Replacements in an antibody Fv modelled against a tail assembly chaperone

The target was a tail assembly chaperone from Actinomycetes, possibly a single domain of it. All structures and binding outcomes here were computed, and none was measured.

Target: MALLSKDQITAADDRKWEDVPVPEWGGTVRLLGMSGTERNAYQSSLVVLGHDGKPQRMNMADQLAKLVAKCLVGEDYERLFTDKEVKALGAKNGAVLERLGKIAQRLSGLRKEDMEDAEGKSEPTPSDASTTG

Starting Fv: VH: EVQLQESGPSLVKPSQTLSLTCSVTGDSVTSTMWSWIRKFPGNKLEYMGYISSKGNPYYHPSLKSRISITRDTSKNQHYLQLSSVTTEDTATYYCANSSLEYWGEGTLVTVSA VL: DIVLTQSPATLSVTPGDSVSLSCRASQSVTNNLHWYQQKSHESPRLLIKYATQLLSGIPSRFSGSGSGTDFTLSINSVETEDFGMYFCQQSRQRIKTFGGGTKLEIK

Co-folded model of the target and the binder:
Amino acid sequence: MALLSKDQITAADDRKWEDVPVPEWGGTVRLLGMSGTERNAYQSSLVVLGHDGKPQRMNMADQLAKLVAKCLVGEDYERLFTDKEVKALGAKNGAVLERLGKIAQRLSGLRKEDMEDAEGKSEPTPSDASTTG
Amino acid sequence: EVQLQESGPSLVKPSQTLSLTCSVTGDSVTSTMWSWIRKFPGNKLEYMGYISSKGNPYYHPSLKSRISITRDTSKNQHYLQLSSVTTEDTATYYCANSSLEYWGEGTLVTVSA
Amino acid sequence: DIVLTQSPATLSVTPGDSVSLSCRASQSVTNNLHWYQQKSHESPRLLIKYATQLLSGIPSRFSGSGSGTDFTLSINSVETEDFGMYFCQQSRQRIKTFGGGTKLEIK
């Protein structure tokens, strides 16, 4: 009924999280959705400089590893992998990274189309219905 | 096995700052998050907040203006400070690990003139 | 904040009775609901984690059930060492909350 105050907005715990079984790794991990600031930083990081100094889009595999690194947290909600450790995370099972990445996208409010639409390059357009389940 | 022990004064005057130490053995204060909980007369438990493995505190909103949780990694200790106390802050104070499976023995702090 | 309401406030029973303690959450906590026992002059003791998982060393007469908003701790054939306070606790949020407790006492 009443509008929220600034203090109520600031105090609200609005970050979605999910514990996800990963049998391939022998346990369960926690994914925490990105804040607005983190999401903006992630999306900006998807454009890198090529050898010619011109912007180019980060490949899809590297995008997934970076996304998972931004969202993969411990029980204290601190990130387990830093931006410098994305390469090490990217060396893990690709199907696992894809599964975790899809959950991280959902928790962060990233649409599949937004992930694919950087600079006009895209994968075949998947049905949005497959990401609702 | 993780062991926790609270220490600090058992009597604090109103308006002063309550200060407690939690000493951790069998684990590192940097390995996980560490929590403070208090139990009021009448058996009401209140989770006060935690300090993360990276030293970042997170507090119960009702306490945010007067609580501070810090640590000293060289002593393997973490600390609770609660300022501007009143008689309503009289409670048994506990520290606990991340899962709240291991608790200290608790220390009764009485706030009285 | 998620409010946990425990009922009854007090249970008076004879050893050998079987009892059920209720915990209701003001919104879903999924299975992030845990049960503690606290005896006089002791720290809380974790009995059951994630609604149903009995901790190692806890007698099998204790069990937990429920999910979402309605949870139950059951003690089959209460023993004299079981008397004390019982609390539920949710971990769905970063700031945990506890129920008001149920006192299990000898009749």

Numbering runs sequentially along each chain. VH sat on an acidic target loop: Thr32 and Ser98 hydrogen-bonded to target Glu75, Met33 and Ser53 met Asp76, and Ser52, Lys54 and Asn56 met Glu78. In VL, the Arg92 backbone bonded to target Trp17, while Arg94 rested on target Tyr77, near the like-charged Arg15.

The first mutant was VH S52Y with VL N32S. In CDR-H2, Ser52 had lain against target Asp76 and Glu78, bonding to the latter; VL Asn32 had grazed target Trp17. This was a far poorer predicted binder, and the start remained the running best. No reliable pose emerged, though a ring may be too bulky for position 52.

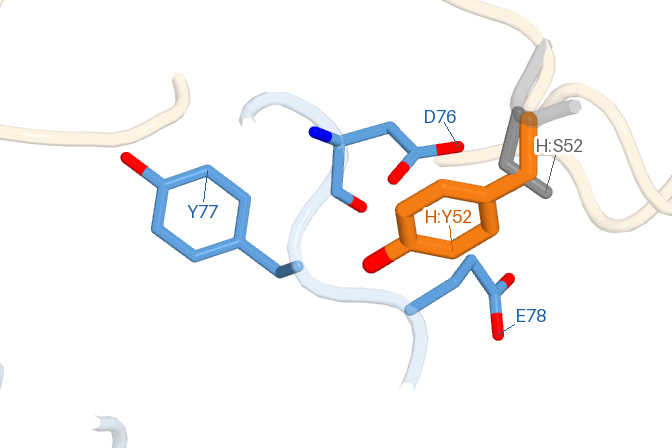
VH S52Y overlaid on the earlier pose by target Asp76, Tyr77 and Glu78, with the old side chain gray, the new orange and the target blue. Only one of the repeated predictions is pictured each time, with dashes for its possible hydrogen bonds; a bond that most other predictions lack is treated as absent in the text.

Next came VH N56R with VL Q93K. Asn56 had hydrogen-bonded to target Glu78, and Gln93, in CDR-L3, had brushed target Asp13. The pair gave a predicted gain and became the running best. Arg56 formed a salt bridge with Glu78, Lys93 lay against Asp13 and bonded to its backbone, and VL Asn32 settled on target Trp17. Added positive charge plausibly suited these acidic sites, although neither replacement was tried alone.

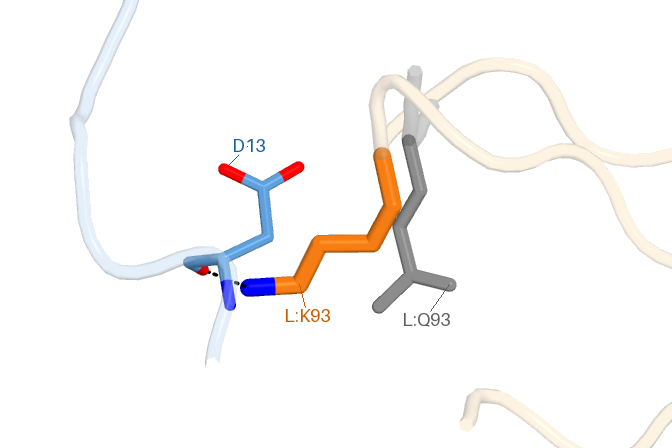
VL Q93K beside target Asp13.

VH S53R was combined with VL N32Y/S91P. Ser53 had hydrogen-bonded to target Asp76, Asn32 in CDR-L1 had rested on Trp17, and Ser91 had skimmed Trp17 and Tyr77. The mutant came out ahead in the prediction, and all three replacements were kept. Arg53 retained the backbone bond to Asp76, added a salt bridge there and reached the target Arg79 backbone. Tyr32 stayed on Trp17 and bonded to target Asp19, while Pro91 remained peripheral. The longer reach of arginine and tyrosine probably helped.

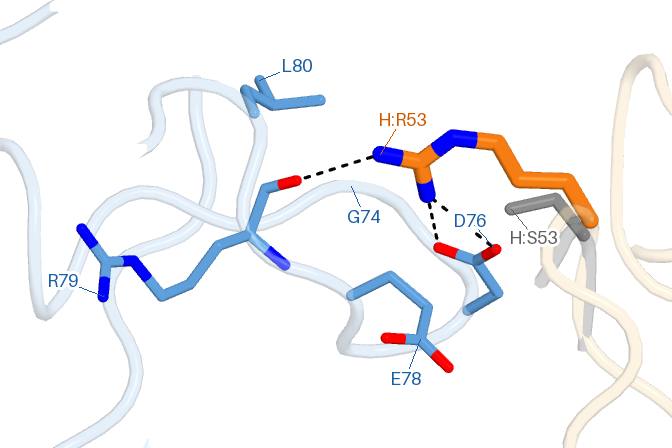
VH S53R among target Gly74, Asp76, Glu78, Arg79 and Leu80.

VH R56L and VL R92M altered the arginine paired with target Glu78 and the one lying on and bonding to target Trp17. The result was a predicted loss, and the running best stood. In a shifted pose, Leu56 hardly reached Glu78, and Met92 touched Trp17 without hydrogen bonds. These nonpolar side chains could not supply the polar contacts, a likely cost.

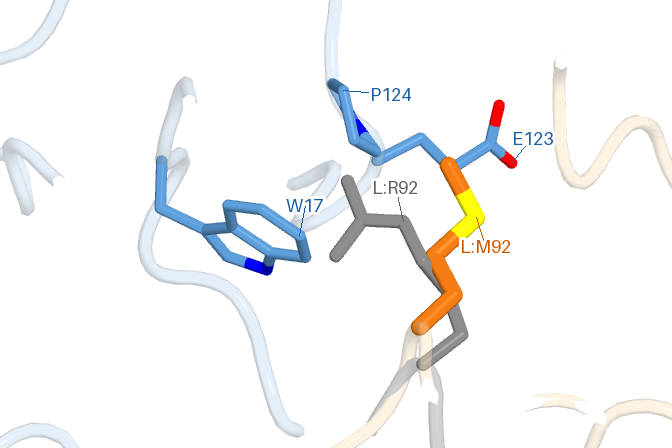
VL R92M with target Trp17, Glu123 and Pro124.

Another mutant carried VH Y50F/S52G/R53Q and VL P91L. Tyr50 had bonded to the target Asp76 backbone, Ser52 to Glu78, and Arg53 had held the Asp76 salt bridge; Pro91 had touched Trp17 and Tyr77 lightly. It came out far behind in the prediction and was dropped. The pose moved: Phe50 lay on Asp76 and Tyr77 without bonding, Gly52 and Leu91 made little contact, and Gln53 kept the backbone bond but no salt bridge. Removing several polar groups facing the acidic loop probably added up.

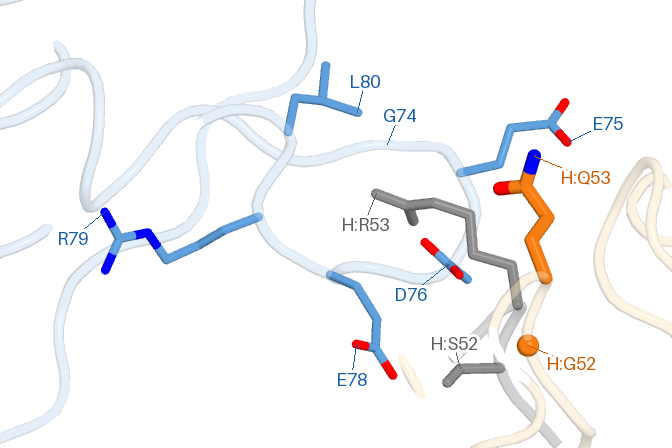
VH R53Q and S52G near target Gly74 through Leu80, including Asp76 and Glu78.

VH S52D/R53Y was tried with VL Y32N/P91I. Ser52 and Arg53 had engaged target Asp76 and Glu78, Tyr32 had spanned Trp17 and Asp19, and Pro91 had sat at the margin. A large predicted loss followed, and nothing was kept. With no dependable pose, the cause was uncertain, but placing a carboxylate among target carboxylates while removing a positive charge could well be repulsive.

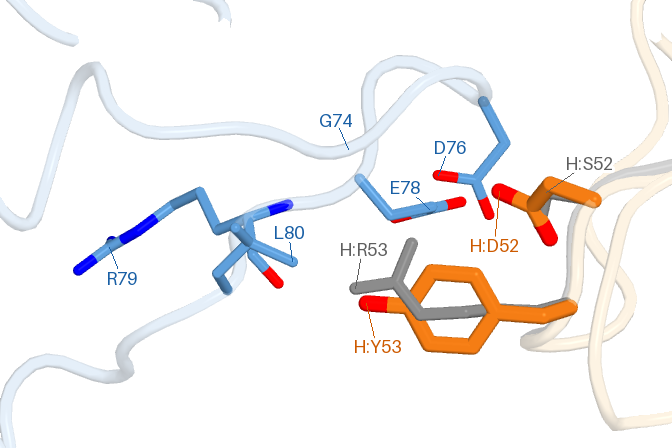
VH R53Y and S52D overlaid on the earlier pose near target Asp76, Glu78 and Arg79.

VH S52T and VL R92W replaced the serine bonded to target Glu78 and the arginine bonded to target Trp17. This mutant was a poorer predicted binder than the running best, which stayed. The pose shifted, and Thr52 reproduced the serine's contacts, whereas Trp92 lay on Trp17 without hydrogen bonds. That pointed toward position 92, without isolating it.

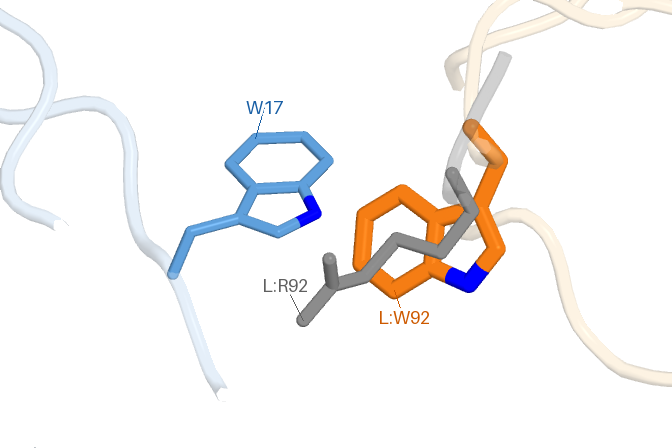
VL R92W against target Trp17.

VH S98G accompanied VL Y32W/R92S. Ser98, in CDR-H3, had bonded to target Glu75, Tyr32 to Asp19, and Arg92 to Trp17. The prediction put this mutant behind, so it was set aside. After a change of pose, Gly98 and Ser92 scarcely met their former partners, and Trp32 had left Trp17 to lie on target Asp19 and Thr28. Lost hydrogen bonds on both chains were the likely reason.

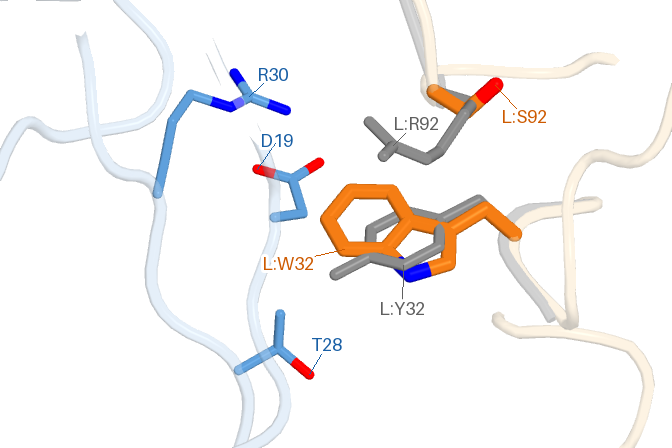
VL Y32W and R92S by target Asp19, Thr28 and Arg30, with the old binder overlaid on the new pose.

VH M33L/K54S/R56N was paired with VL Y32N. Met33, in CDR-H1, had rested on target Asp76, Lys54 and Arg56 on Glu78, and Tyr32 on Trp17 and Asp19. The predicted loss was large, leaving the running best unchanged. In the altered pose, Leu33 lay on Glu75 and Asp76, and Ser54 and Asn56 both bonded to Glu78. VL Asn32 had no stable contact, however, and VL Arg92 no longer rested on Trp17, so a loosened VL side may have contributed.

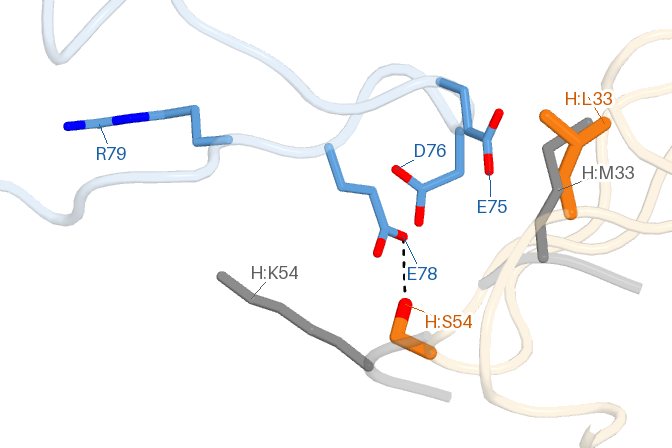
VH M33L and K54S with target Glu75, Asp76, Glu78 and Arg79.

VL K93L/I95M involved only CDR-L3, where Lys93 had bonded to the target Asp13 backbone and Ile95 had made no lasting contact. It was a much poorer predicted binder and was discarded. Leu93 moved onto target Lys16 and Met95 took up Asp13, but the shift broke the bonds from VL Tyr32 to target Asp19 and from VH Arg53 to the target Arg79 backbone. Lys93 may have helped keep the whole Fv in register.

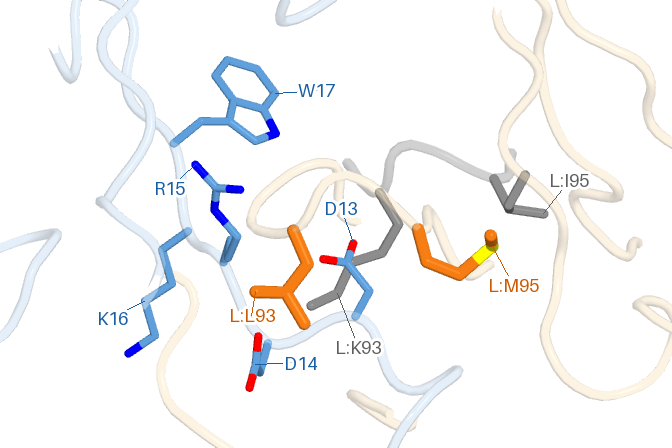
VL K93L and I95M along target Asp13 through Trp17.

In VH T32R/Y50D/R53H, the outgoing residues had bonded to target Glu75, the Asp76 backbone and the Asp76 side chain, respectively. This mutant finished far behind in the prediction and was not carried forward. The Fv shifted, leaving Arg32 and Asp50 without steady partners and His53 just grazing Asp76. Positive charge seemed of little use unless it could reach a carboxylate, and Asp50 may have been repelled.

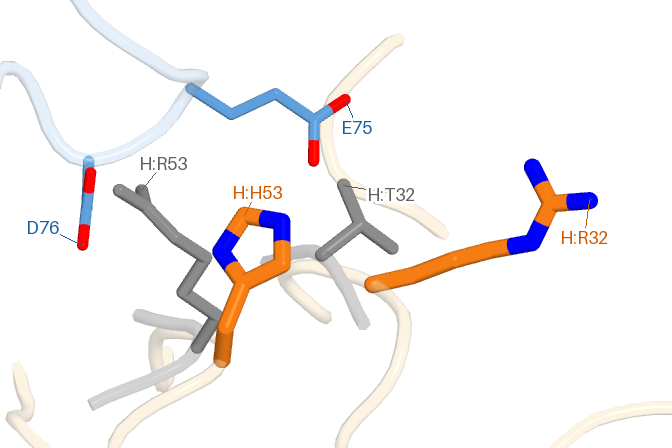
VH R53H and T32R near target Glu75 and Asp76, with the old binder overlaid on the new pose.

VH S52A/K54T/R56N/P57A reworked CDR-H2. Ser52, Lys54 and Arg56 had all contacted target Glu78, while Pro57 had no steady contact. The mutant was a better predicted binder and became the running best. Ala52 still lay on Asp76 and Glu78, Thr54 rested on Glu78, and Asn56 bonded to it. Elsewhere in VH, Tyr58 gained a bond to Glu78, Tyr50 closed on Asp76 and Met33 on Glu75; VL Arg94 no longer lay close to target Arg15. Smaller side chains and removal of the proline may have let the loop seat more closely, and the Arg56 salt bridge was evidently dispensable here.

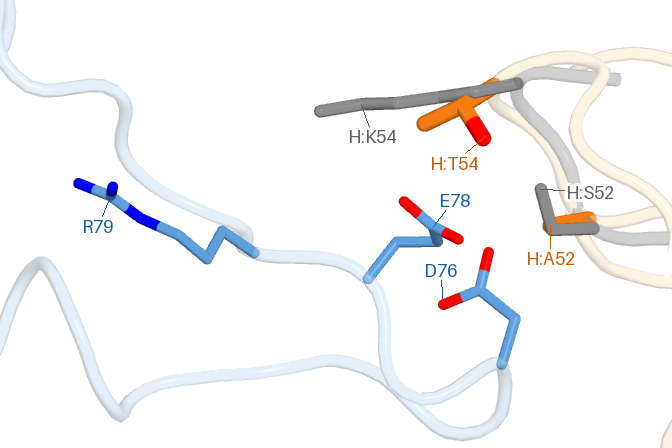
VH S52A and K54T beside target Asp76, Glu78 and Arg79.

VH Y58L was then combined with VL Y50L/P91I. Tyr58 had lain on and bonded to target Glu78, VL Tyr50 had no stable contact, and Pro91 had skimmed Trp17 and Tyr77. The prediction showed a large loss, and the running best held. Ile91 gained packing and a backbone bond with Trp17, but the pose moved, Leu58 left Glu78 and VH Tyr50 lost Asp76. The weaker hold on the acidic loop probably outweighed the new contact.

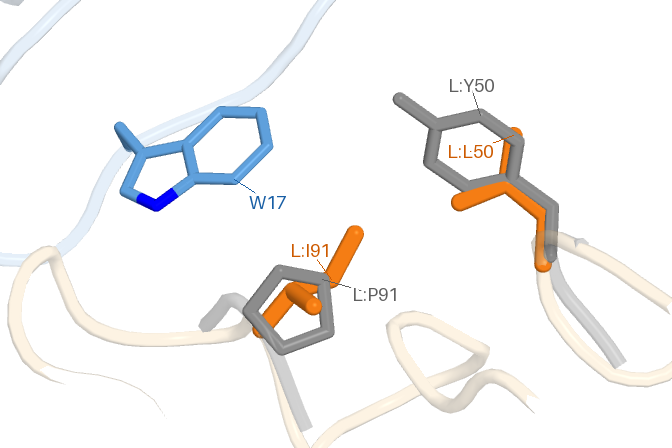
VL P91I and Y50L with target Trp17, the old binder overlaid on the new pose.

VH M33R/A52H replaced residues lying on target Glu75 and Asp76, and on Asp76 and Glu78, respectively. It came out far behind in the prediction and was not kept. No trustworthy pose was available to explain this, though crowding by a ring at 52 would fit the earlier tyrosine mutant.

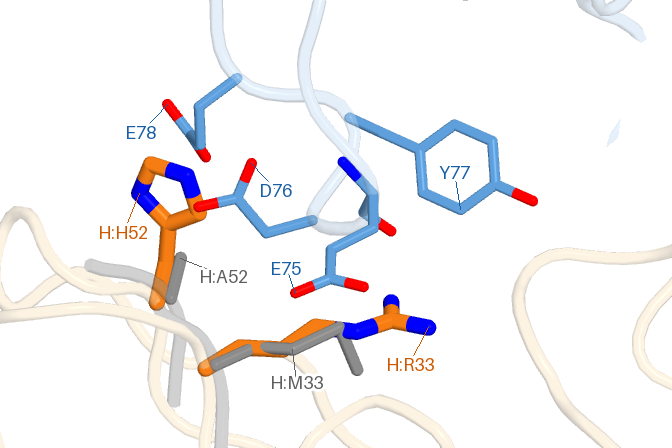
VH A52H and M33R overlaid on the earlier pose by target Glu75, Asp76, Tyr77 and Glu78.

The best design overall carried VH S52A/S53R/K54T/P57A and VL N32Y/S91P/Q93K, with VH 56 back to asparagine. It was a far better predicted binder than the start, with a confidently modelled interface.

Final Fv: VH: EVQLQESGPSLVKPSQTLSLTCSVTGDSVTSTMWSWIRKFPGNKLEYMGYIARTGNAYYHPSLKSRISITRDTSKNQHYLQLSSVTTEDTATYYCANSSLEYWGEGTLVTVSA VL: DIVLTQSPATLSVTPGDSVSLSCRASQSVTNYLHWYQQKSHESPRLLIKYATQLLSGIPSRFSGSGSGTDFTLSINSVETEDFGMYFCQQPRKRIKTFGGGTKLEIK

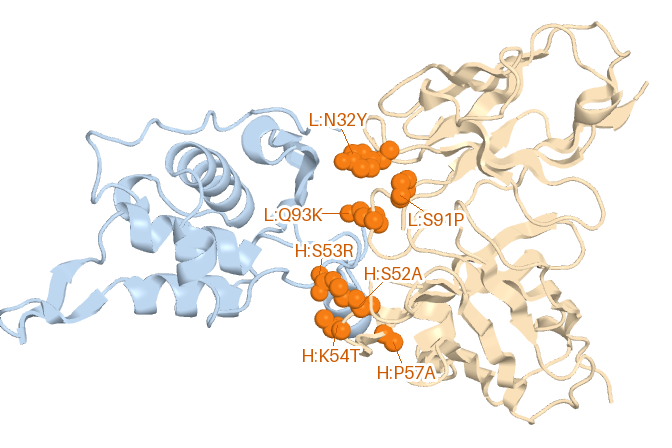
The whole final complex, with the target pale blue, the binder pale orange and side chains differing from the start as orange spheres.

The predictions favored holding two target patches together, although grouped replacements leave each position's share uncertain. On the acidic loop, they favored VH hydroxyls at Thr32 and Ser98 for Glu75, Arg53 and Tyr50 for Asp76, and the hydrogen-bond donors Asn56 and Tyr58 for Glu78, with Met33 and a small residue such as Ala52 packed close. On the other patch, they favored VL Tyr32 spanning target Trp17 and Asp19, Arg92 on Trp17 and Lys93 at Asp13. They disfavored mutants with rings at VH 52, acidic residues facing the loop, or nonpolar replacements for VH 56, VH 58, VL 92 and VL 93. Extra positive charge was no general remedy: it accompanied predicted gains only where it met an acidic target residue.